Interviewer: The binder covers a patch of strands and loops on a YybH family protein from Sciscionella.

The target sequence is: MTPPLPNPPETAAAQQADLTSIRAIVTDLETALNTADTELMSTHFAANAIVIEATGTVLSGRAALRERYQRGFAAELRGMHARYTLTEPIFVRPDVALVYQRAHAVDAAGEPLELDHTMITSYVLVNEEGRWWIRARQDTLAST

The starting minibinder, 79 residues long, is: MSEELKKVGRIAELMASGDLSPEELERYKKKFEEALQDPEIRERFEELEKKGEMTMWEQIKFASEIYRKVKKEIEEEDQ

Modelled complex:
């Protein structure tokens, strides 16, 4: 008796479900920013996630991130709106993905604001027991 | 100088920090410090600040204007 063969590669349907889940996470982040929703902003981050802001500030953990957004939505993030676009997720392993996001500045009606710079964001997402979590985020200020 | 204006200055420095040598970056930093002391720029900033704390998009827009002004000054000096 030969040993069993390795499991077959992940099916197209399984990968499509992962892509859908990852895109939904970013849609929730966009919604959270546009509605100043601290809990929705925080819920997709792993408990031990690391966030590096464009200024170089490091936030360690979901709890620190939640507190940061609570303060931000009372201050410089108040009334701030954006539309996000994403690159196609890159699966470096079946359970680890890289995604890049560009923020597009808009007003409350969704009309574009003209800016020379916005944020690009990189995400590392991990799947743990069937759920995708943001494990790392880094923002970079970039020319538009 | 207010903490918001200091933050705008740091944002402008980030816009400049790409492939510049340390000497070029230091030259930009000095020009940014001068621009942040310019009475016209401070008056414009104070008018925006009176409307409430600037949003992040407003901070980025103001920083971009400072960056462009400084970049133009440096380019003209180098002609």
């Amino acid at each position: 008796m030969t040993p069993p063969l390795p499991n077959p590669p992940e099916t197209a349907a399984a990968q499509q479900a992962d892509l859908t889940s990852i895109r939904a996470i970013v849609t929730d982040l966009e919604t959270a920013l546009n509605t100043a929703d601290t809990e929705l902003m925080s819920t997709h981050f792993a408990a031990n996630a690391i966030v590096i802001e464009a200024t170089g500030t490091v936030l360690s953990g979901r709890a620190a991130l939640r507190e940061r957004y609570q303060r931000g939505f009372a201050a410089e993030l108040r009334g701030m709106h954006a539309r996000y676009t994403l690159t196609e997720p890159i699966f470096v392993r079946p359970d680890v993905a890289l995604v890049y996001q560009r923020a597009h500045a808009v007003d409350a009606a969704g009309e574009p604001l003209e800016l020379d710079h916005t944020m690009i964001t990189s995400y590392v997402l991990v799947n743990e027991e069937g759920r995708w979590w943001i494990r790392a985020r880094q923002d970079t200020l970039a020319s538009t | 100088m207010s903490e918001e204006l200091k933050k705008v200055g740091r944002i402008a420095e980030l816009m400049a920090s790409g492939d510049l040598s340390p000497e070029e970056l230091e030259r930009y930093k000095k020009k940014f410090e001068e621009a942040l002391q310019d009475p016209e720029i401070r008056e414009r900033f104070e008018e925006l600040e009176k409307k409430g704390e600037m949003t992040m998009w407003e901070q980025i827009k103001f920083a971009s204007e400072i960056y462009r002004k400084v970049k133009k000054e440096i380019e003209e000096e180098d002609q």

What holds them together?

Designer: Every structure and binding change here is a computed prediction, with nothing measured. The binder's fourth helix makes most of the contact. Its Trp57 nestles against target Met80, Ala103, Ala105, Leu115 and Thr118 and hydrogen bonds to the backbone of target His81. Binder Met56 rests on target Glu76, Leu77 and Met80, sharing a backbone hydrogen bond with Glu76.

Binder Ile60 and, from the first helix, Met15 cover target His117 and Leu141. Binder Lys61 leans on target Leu115, binder Ser64 hydrogen bonds to target His117, and binder Arg68 forms a salt bridge with target Asp116. This is the working design until a candidate is predicted to beat it.

Interviewer: Would T55D with W57K tighten or loosen the grip on the target?

Designer: Loosen it greatly, by prediction, and no reliable bound arrangement emerges. Binder Thr55, in a loop, only grazes target Glu76 and Arg78, whereas Trp57 fills a largely nonpolar site. Replacing its broad ring with a charged lysine is the likelier problem, though the substitutions come together.

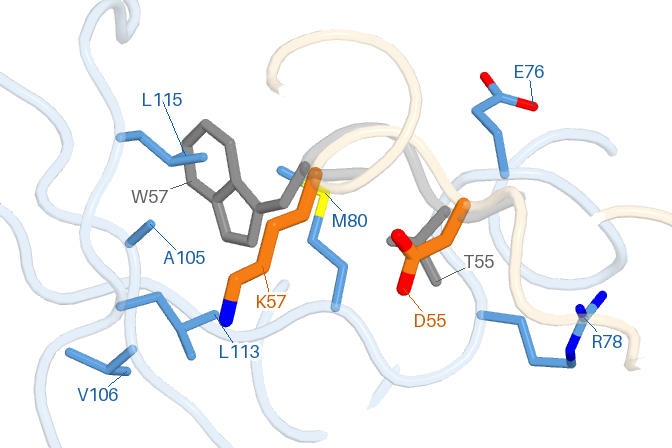
W57K and T55D laid onto the earlier pose near target Glu76, Met80 and Leu115, with old side chains gray, new ones orange and target residues blue. In every panel, a dashed line is a polar contact in that particular model; the discussion ignores those that don't recur across predictions.

Interviewer: Does the candidate with L14M and S64N gain or lose affinity?

Designer: It loses much of its predicted affinity and cannot be placed with confidence. Binder Leu14, on the first helix, brushes target Ala54, Thr55 and Leu141, while binder Ser64 bonds to target His117. Asparagine can hydrogen bond too, but its extra length may spoil the geometry. The methionine could also contribute.

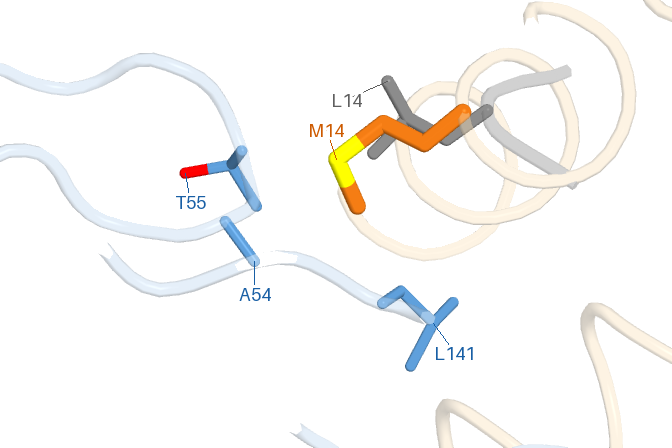
L14M beside target Ala54, Thr55 and Leu141.

Interviewer: K7Y, M15Q and S64Y would impair recognition of the target. True?

Designer: True, predicted recognition suffers badly, and the new contacts are uncertain. Binder Lys7 only skims target Glu76, so I suspect the changes around target His117, where a polar amide replaces methionine packing and a bulky ring replaces a small hydrogen-bonding serine.

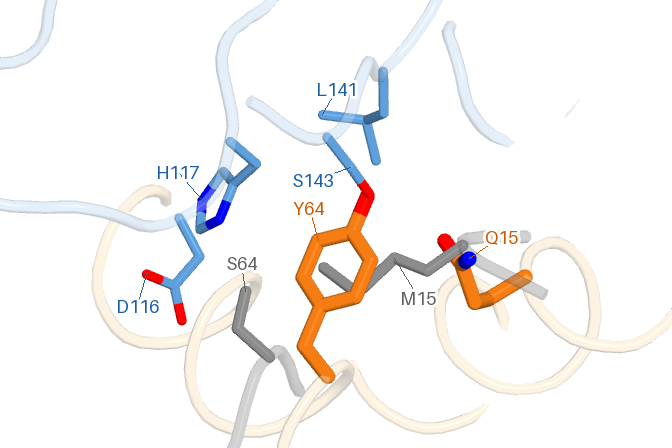
S64Y and M15Q near target Asp116, His117 and Leu141.

Interviewer: Are M15E, M56Y and K61Y bad news for binding?

Designer: Yes, very bad news in the prediction, which yields no dependable complex. Glutamate brings charge to where binder Met15 covers target Leu141. The rigid tyrosines may also fit poorly where flexible chains lie against target Leu77, Met80 and Leu115.

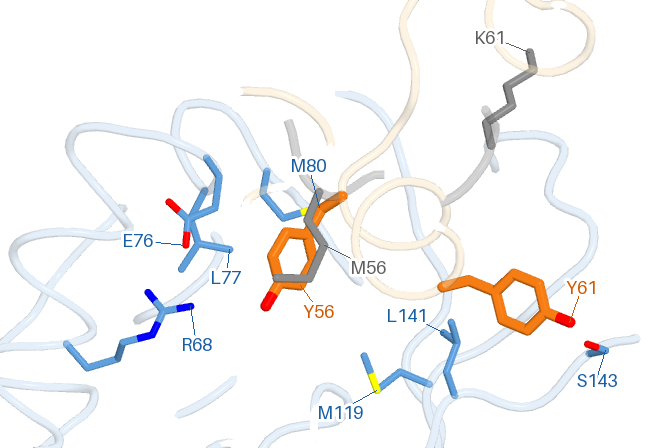
M56Y and K61Y with target Glu76, Leu77, Met80 and Leu141.

Interviewer: Is the binder worse after L14S and W57K?

Designer: Yes, it is expected to bind far worse, with no clear docking position. Lysine again displaces the ring lying against target Met80 and Leu115, and serine removes a lightly touching nonpolar side chain. The repeat strengthens the case for binder Trp57 without isolating it.

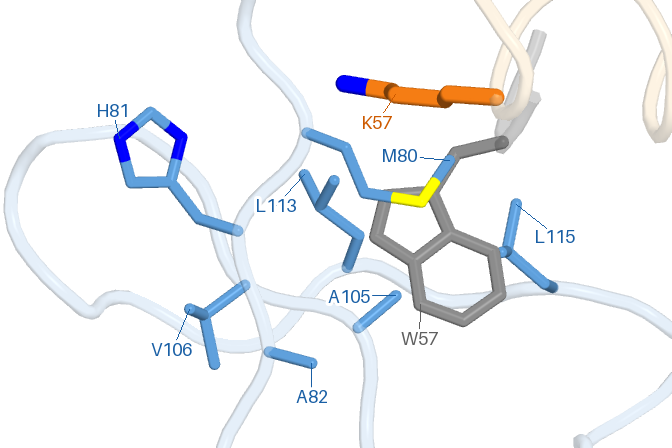
W57K near target Met80, His81, Ala105 and Leu115.

Interviewer: Would M56N with S64Y tighten or loosen the grip?

Designer: Loosen it sharply, according to the prediction, leaving the placement unresolved. Asparagine could in principle keep the backbone bond of binder Met56, but it offers little nonpolar surface to target Leu77 and Met80. Tyrosine may meanwhile crowd target His117.

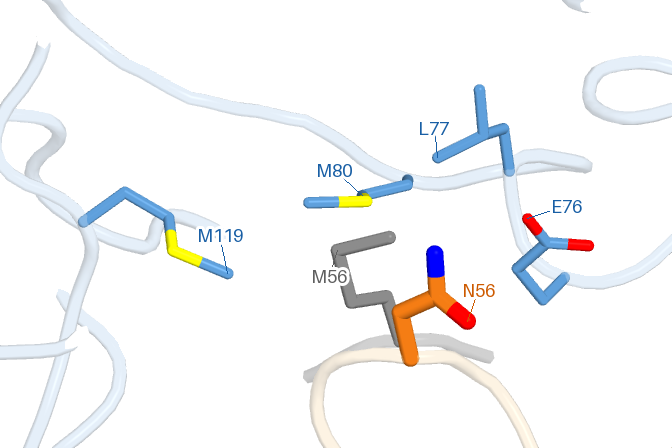
M56N laid onto the earlier pose beside target Glu76, Leu77 and Met80.

Interviewer: Do I11V, L14F and G52R raise or lower affinity?

Designer: They lower predicted affinity greatly, and no trustworthy arrangement results. Binder Ile11 and Leu14 only brush target Leu141 and its surroundings, and binder Gly52 grazes target Arg78, so the contacts explain little. Phenylalanine might be too bulky, or the new arginine might repel the target's.

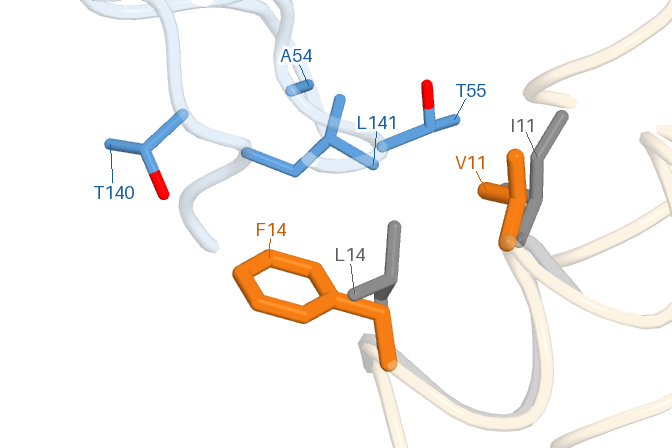
L14F and I11V near target Ala54, Thr55 and Leu141.

Interviewer: L14I with M15I would impair recognition. True?

Designer: Not true; predicted recognition improves, and this becomes the working design. Binder Ile14 settles against target Thr55, which leucine only brushed. Binder Ile15 keeps the packing on target His117, though not on Leu141 in this structure. Branched, less flexible nonpolar side chains may fit this patch more neatly, but the credit belongs to the pair.

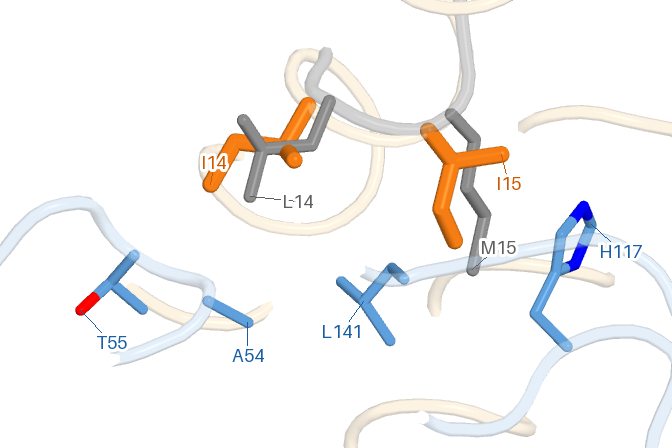
L14I and M15I beside target Thr55, His117 and Leu141.

Interviewer: Are I15N and I60W bad news for binding?

Designer: Yes, predicted binding falls steeply, without a convincing complex. Both binder isoleucines lie against target His117, and Ile60 also reaches target Leu115 and Leu141. Asparagine probably gives up nonpolar packing, while tryptophan may overfill the space.

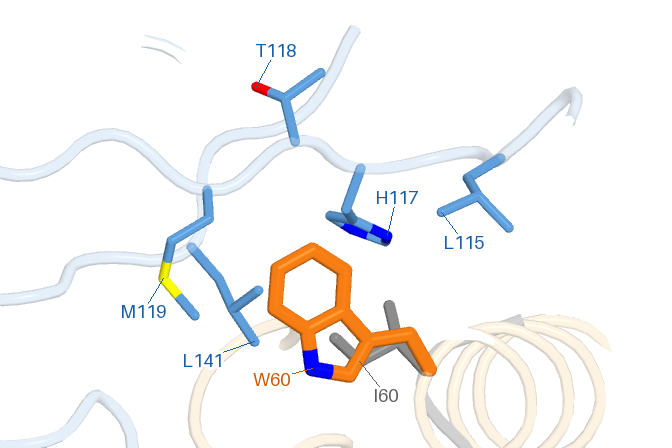
I60W among target Leu115, His117 and Leu141.

Interviewer: Is the binder worse after I15G, S64L and Y67S?

Designer: Yes, far worse by prediction, and its position becomes uncertain. All the original residues meet target His117, binder Tyr67 only faintly. Glycine removes a packing side chain and leucine cannot make serine's hydrogen bond, so the histidine plausibly loses much of its support.

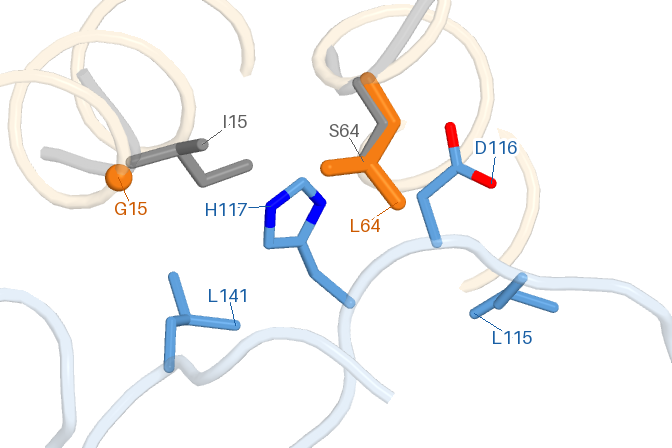
S64L and I15G laid onto the earlier pose near target Asp116, His117 and Leu141.

Interviewer: Would D19E, T55N and R68K tighten or loosen the grip?

Designer: Tighten it, the prediction says, and all three enter the working design. Binder Asn55 hydrogen bonds to the backbone of target Gly79, where threonine merely grazed the loop. Binder Lys68 keeps the salt bridge to target Asp116, and binder Glu19 just reaches target His117 and Ser143.

Elsewhere, target Leu115 gains contact with binder Lys61 and loses it with Ile60. Binder Glu53 leaves target Ala75 and the like-charged Glu76. The new hydrogen bond is an appealing explanation, though reduced repulsion may help too.

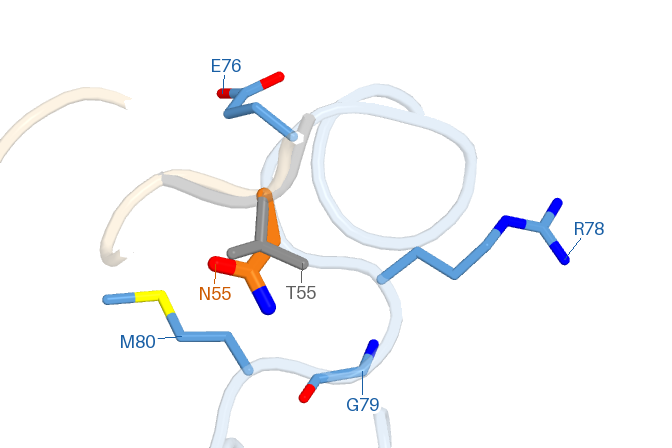
T55N beside target Glu76, Arg78, Gly79 and Met80.

Interviewer: Does the candidate with N55D and K68R gain or lose affinity?

Designer: It loses predicted affinity. Arginine still pairs with target Asp116, but binder Asp55 drops the bond to target Gly79 and only skims the loop. Aspartate resembles asparagine in shape, yet lacks its hydrogen bond donor and brings negative charge near target Glu76, either of which could matter.

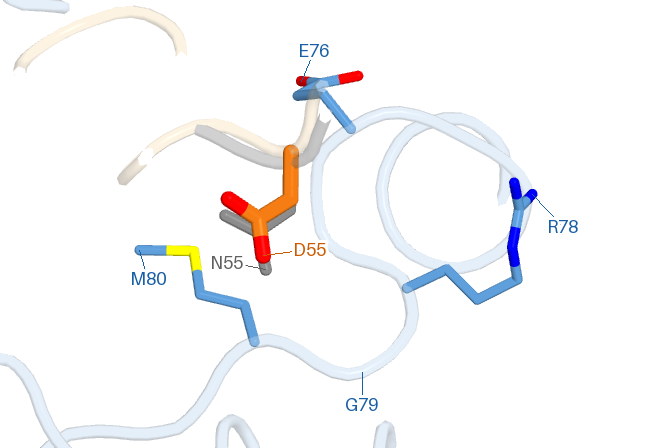
N55D near target Glu76, Arg78 and Gly79.

Interviewer: K7A with I60Q would impair recognition. True?

Designer: True, and the predicted loss is large. In the working design, binder Lys7 forms a salt bridge with target Glu76, despite lying near the positive target Arg68, and alanine reaches neither. Binder Gln60 only brushes target His117 and Leu141, where isoleucine sat snugly. Binder Met56 also slips off target Leu77, and binder Trp57 off target Ala103, suggesting a wider loosening.

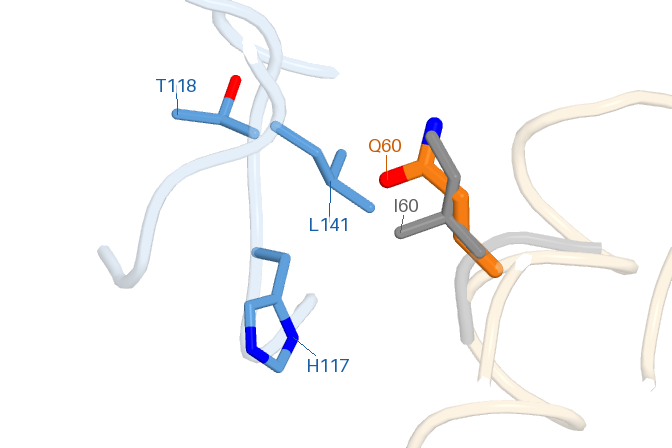
I60Q beside target His117, Thr118 and Leu141.

Interviewer: Are I11T and S64T bad news for binding?

Designer: Yes, modelled binding weakens. Binder position 11 grazes target Leu141 either way, but binder Thr64 rests on target Asp116 instead of bonding to His117. Target Leu115 also trades binder Lys61 for Ile60. Threonine keeps a hydroxyl, so its added methyl may be steering that group away from the histidine.

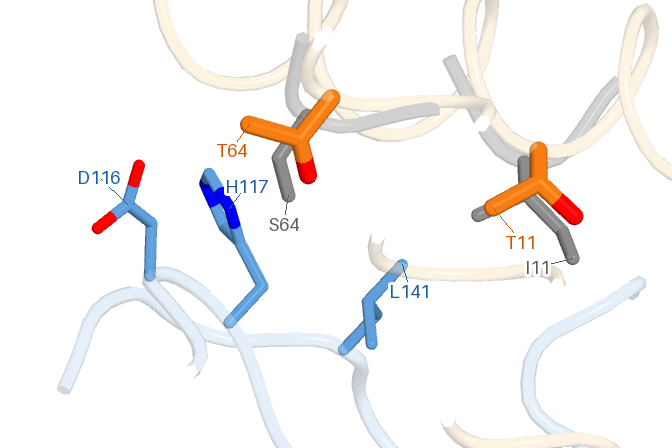
S64T and I11T with target Asp116, His117 and Leu141.

Interviewer: Is the binder worse after E33P, R42Q and E43K?

Designer: No, it is predicted to bind about the same, so the working design stays. These positions on the binder's second and third helices have no lasting target contact before or after. Binder Asn55 picks up a bond to the backbone of target Arg78 and contact with target Met80, without evident benefit.

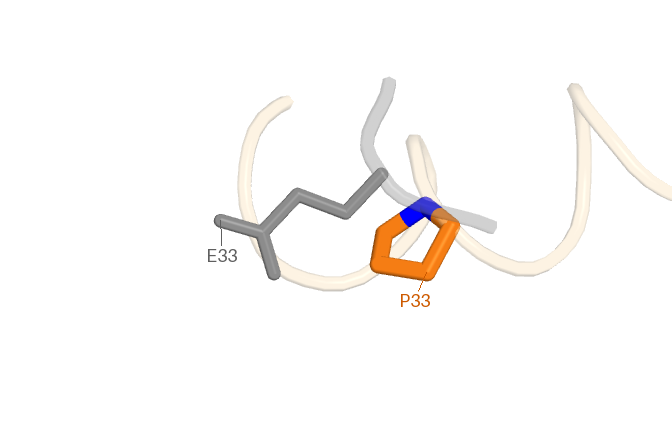
E33P, with no target residue close enough to be drawn.

Interviewer: Would E19I with N55V tighten or loosen the grip?

Designer: Loosen it greatly, in the prediction. Binder Ile19 loses glutamate's faint touch on target His117 and Ser143. Binder Val55 leans on target Arg78, but its side chain cannot hydrogen bond to Gly79. Nonpolar contact seems a poor exchange at this loop, although position 19 may share the blame.

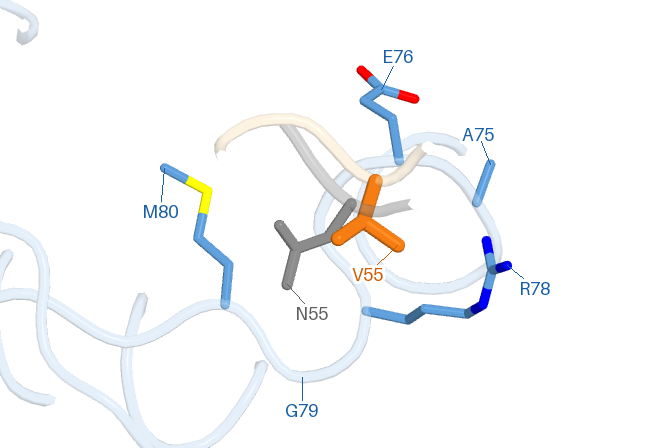
N55V beside target Glu76, Arg78 and Gly79.

Interviewer: Do I14D, W57Q and Q59Y raise or lower affinity?

Designer: They lower computed affinity drastically, leaving no credible bound arrangement. Aspartate puts charge where binder Ile14 meets target Thr55 and Leu141, and glutamine probably cannot fill the tryptophan's site. Binder Gln59 only skims target Glu76, so the tyrosine's part is unclear.

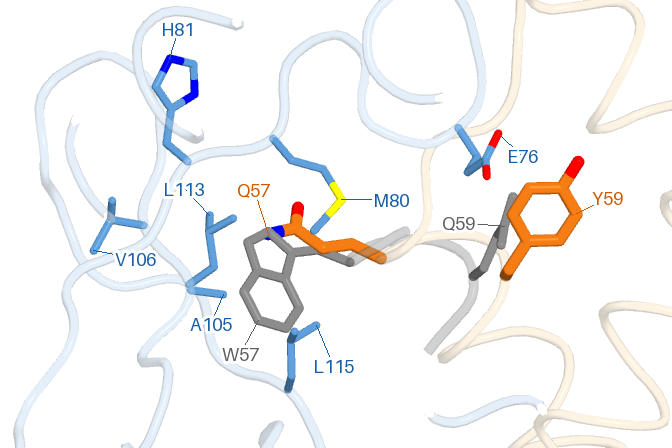
W57Q and Q59Y near target Glu76, Met80, His81 and Leu115.

Interviewer: E49S, N55T and K68R would impair recognition. True?

Designer: True, predicted recognition declines. Binder position 49 stays clear of the target, and the salt bridge to target Asp116 survives. Restoring binder Thr55 loses the bond to target Gly79, while binder Glu53 returns to target Ala75 and the like-charged Glu76. This again points toward asparagine at 55, without separating it from lysine at 68.

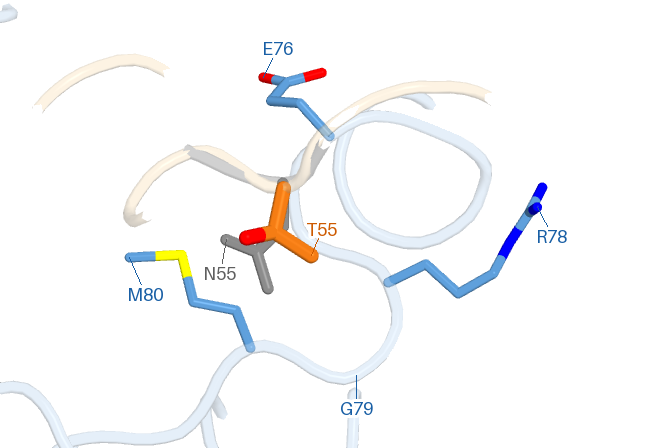
N55T near target Glu76, Arg78, Gly79 and Met80.

Interviewer: Are I11V, I60T and S64Q bad news for binding?

Designer: Yes, expected binding is far weaker. Binder Val11 grazes target Leu141 as isoleucine did. The smaller binder Thr60 hardly reaches target His117 and Leu141, and binder Gln64 swaps the histidine bond for contact with target Asp116. Binder Asn55 gains contact with target Met80, but binder Trp57 leaves target Ala103. Lost support around the histidine is the likely cause.

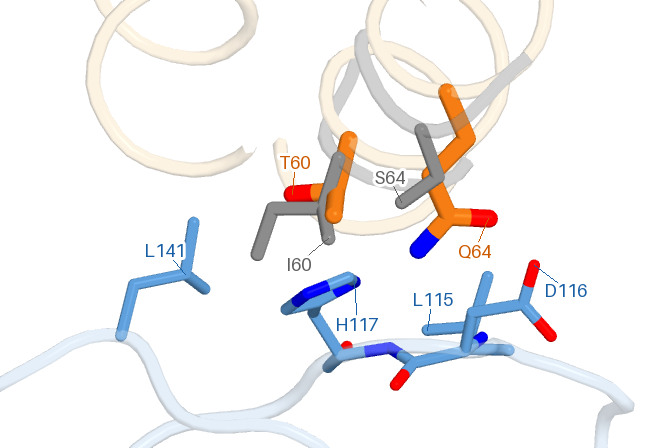
S64Q and I60T among target Leu115, Asp116, His117 and Leu141.

Interviewer: Which design comes out best overall?

Designer: The one carrying L14I, M15I, D19E, T55N and R68K. It is predicted to bind far better than the start, with a confidently modelled interface in which both new isoleucines also rest on target Leu141.

Its sequence is: MSEELKKVGRIAEIIASGELSPEELERYKKKFEEALQDPEIRERFEELEKKGEMNMWEQIKFASEIYKKVKKEIEEEDQ

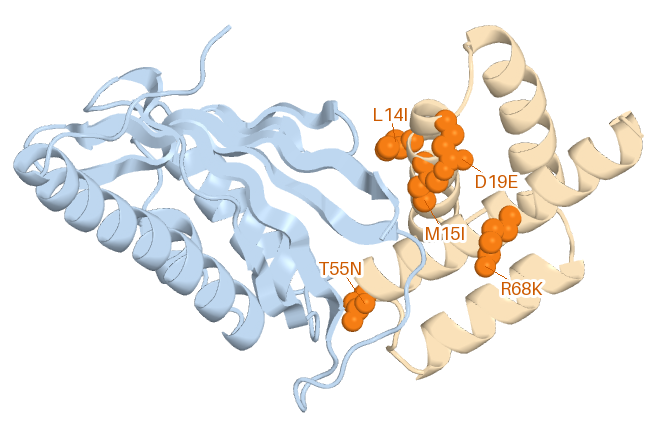
The whole final complex, with the target pale blue, the binder pale orange and side chains that differ from the start as orange spheres.

Interviewer: What does this target want from a binder?

Designer: The predictions favor a closely fitted nonpolar center edged by well-placed polar groups, though each preference is inferred from grouped substitutions. On the binder's fourth helix, that means a broad aromatic ring at Trp57, flexible Met56 against target Leu77 and Met80, and Ile60 over target His117 and Leu141. The first helix does best with isoleucines at 14 and 15.

Around that center, they favor a small serine at binder 64 for target His117 and a neutral asparagine at binder 55 for the backbone of target Gly79. The best design also pairs binder Lys7 and Lys68 with target Glu76 and Asp116, respectively, and lays binder Lys61 along target Leu115.

The predictions argue against polar or charged replacements at binder 14, 15, 56, 57 and 60, bulky rings at 56 or 60, side chains larger than serine at 64, and giving up the amide at 55. Binder positions 33, 42 and 43, away from the interface, appear freer to vary.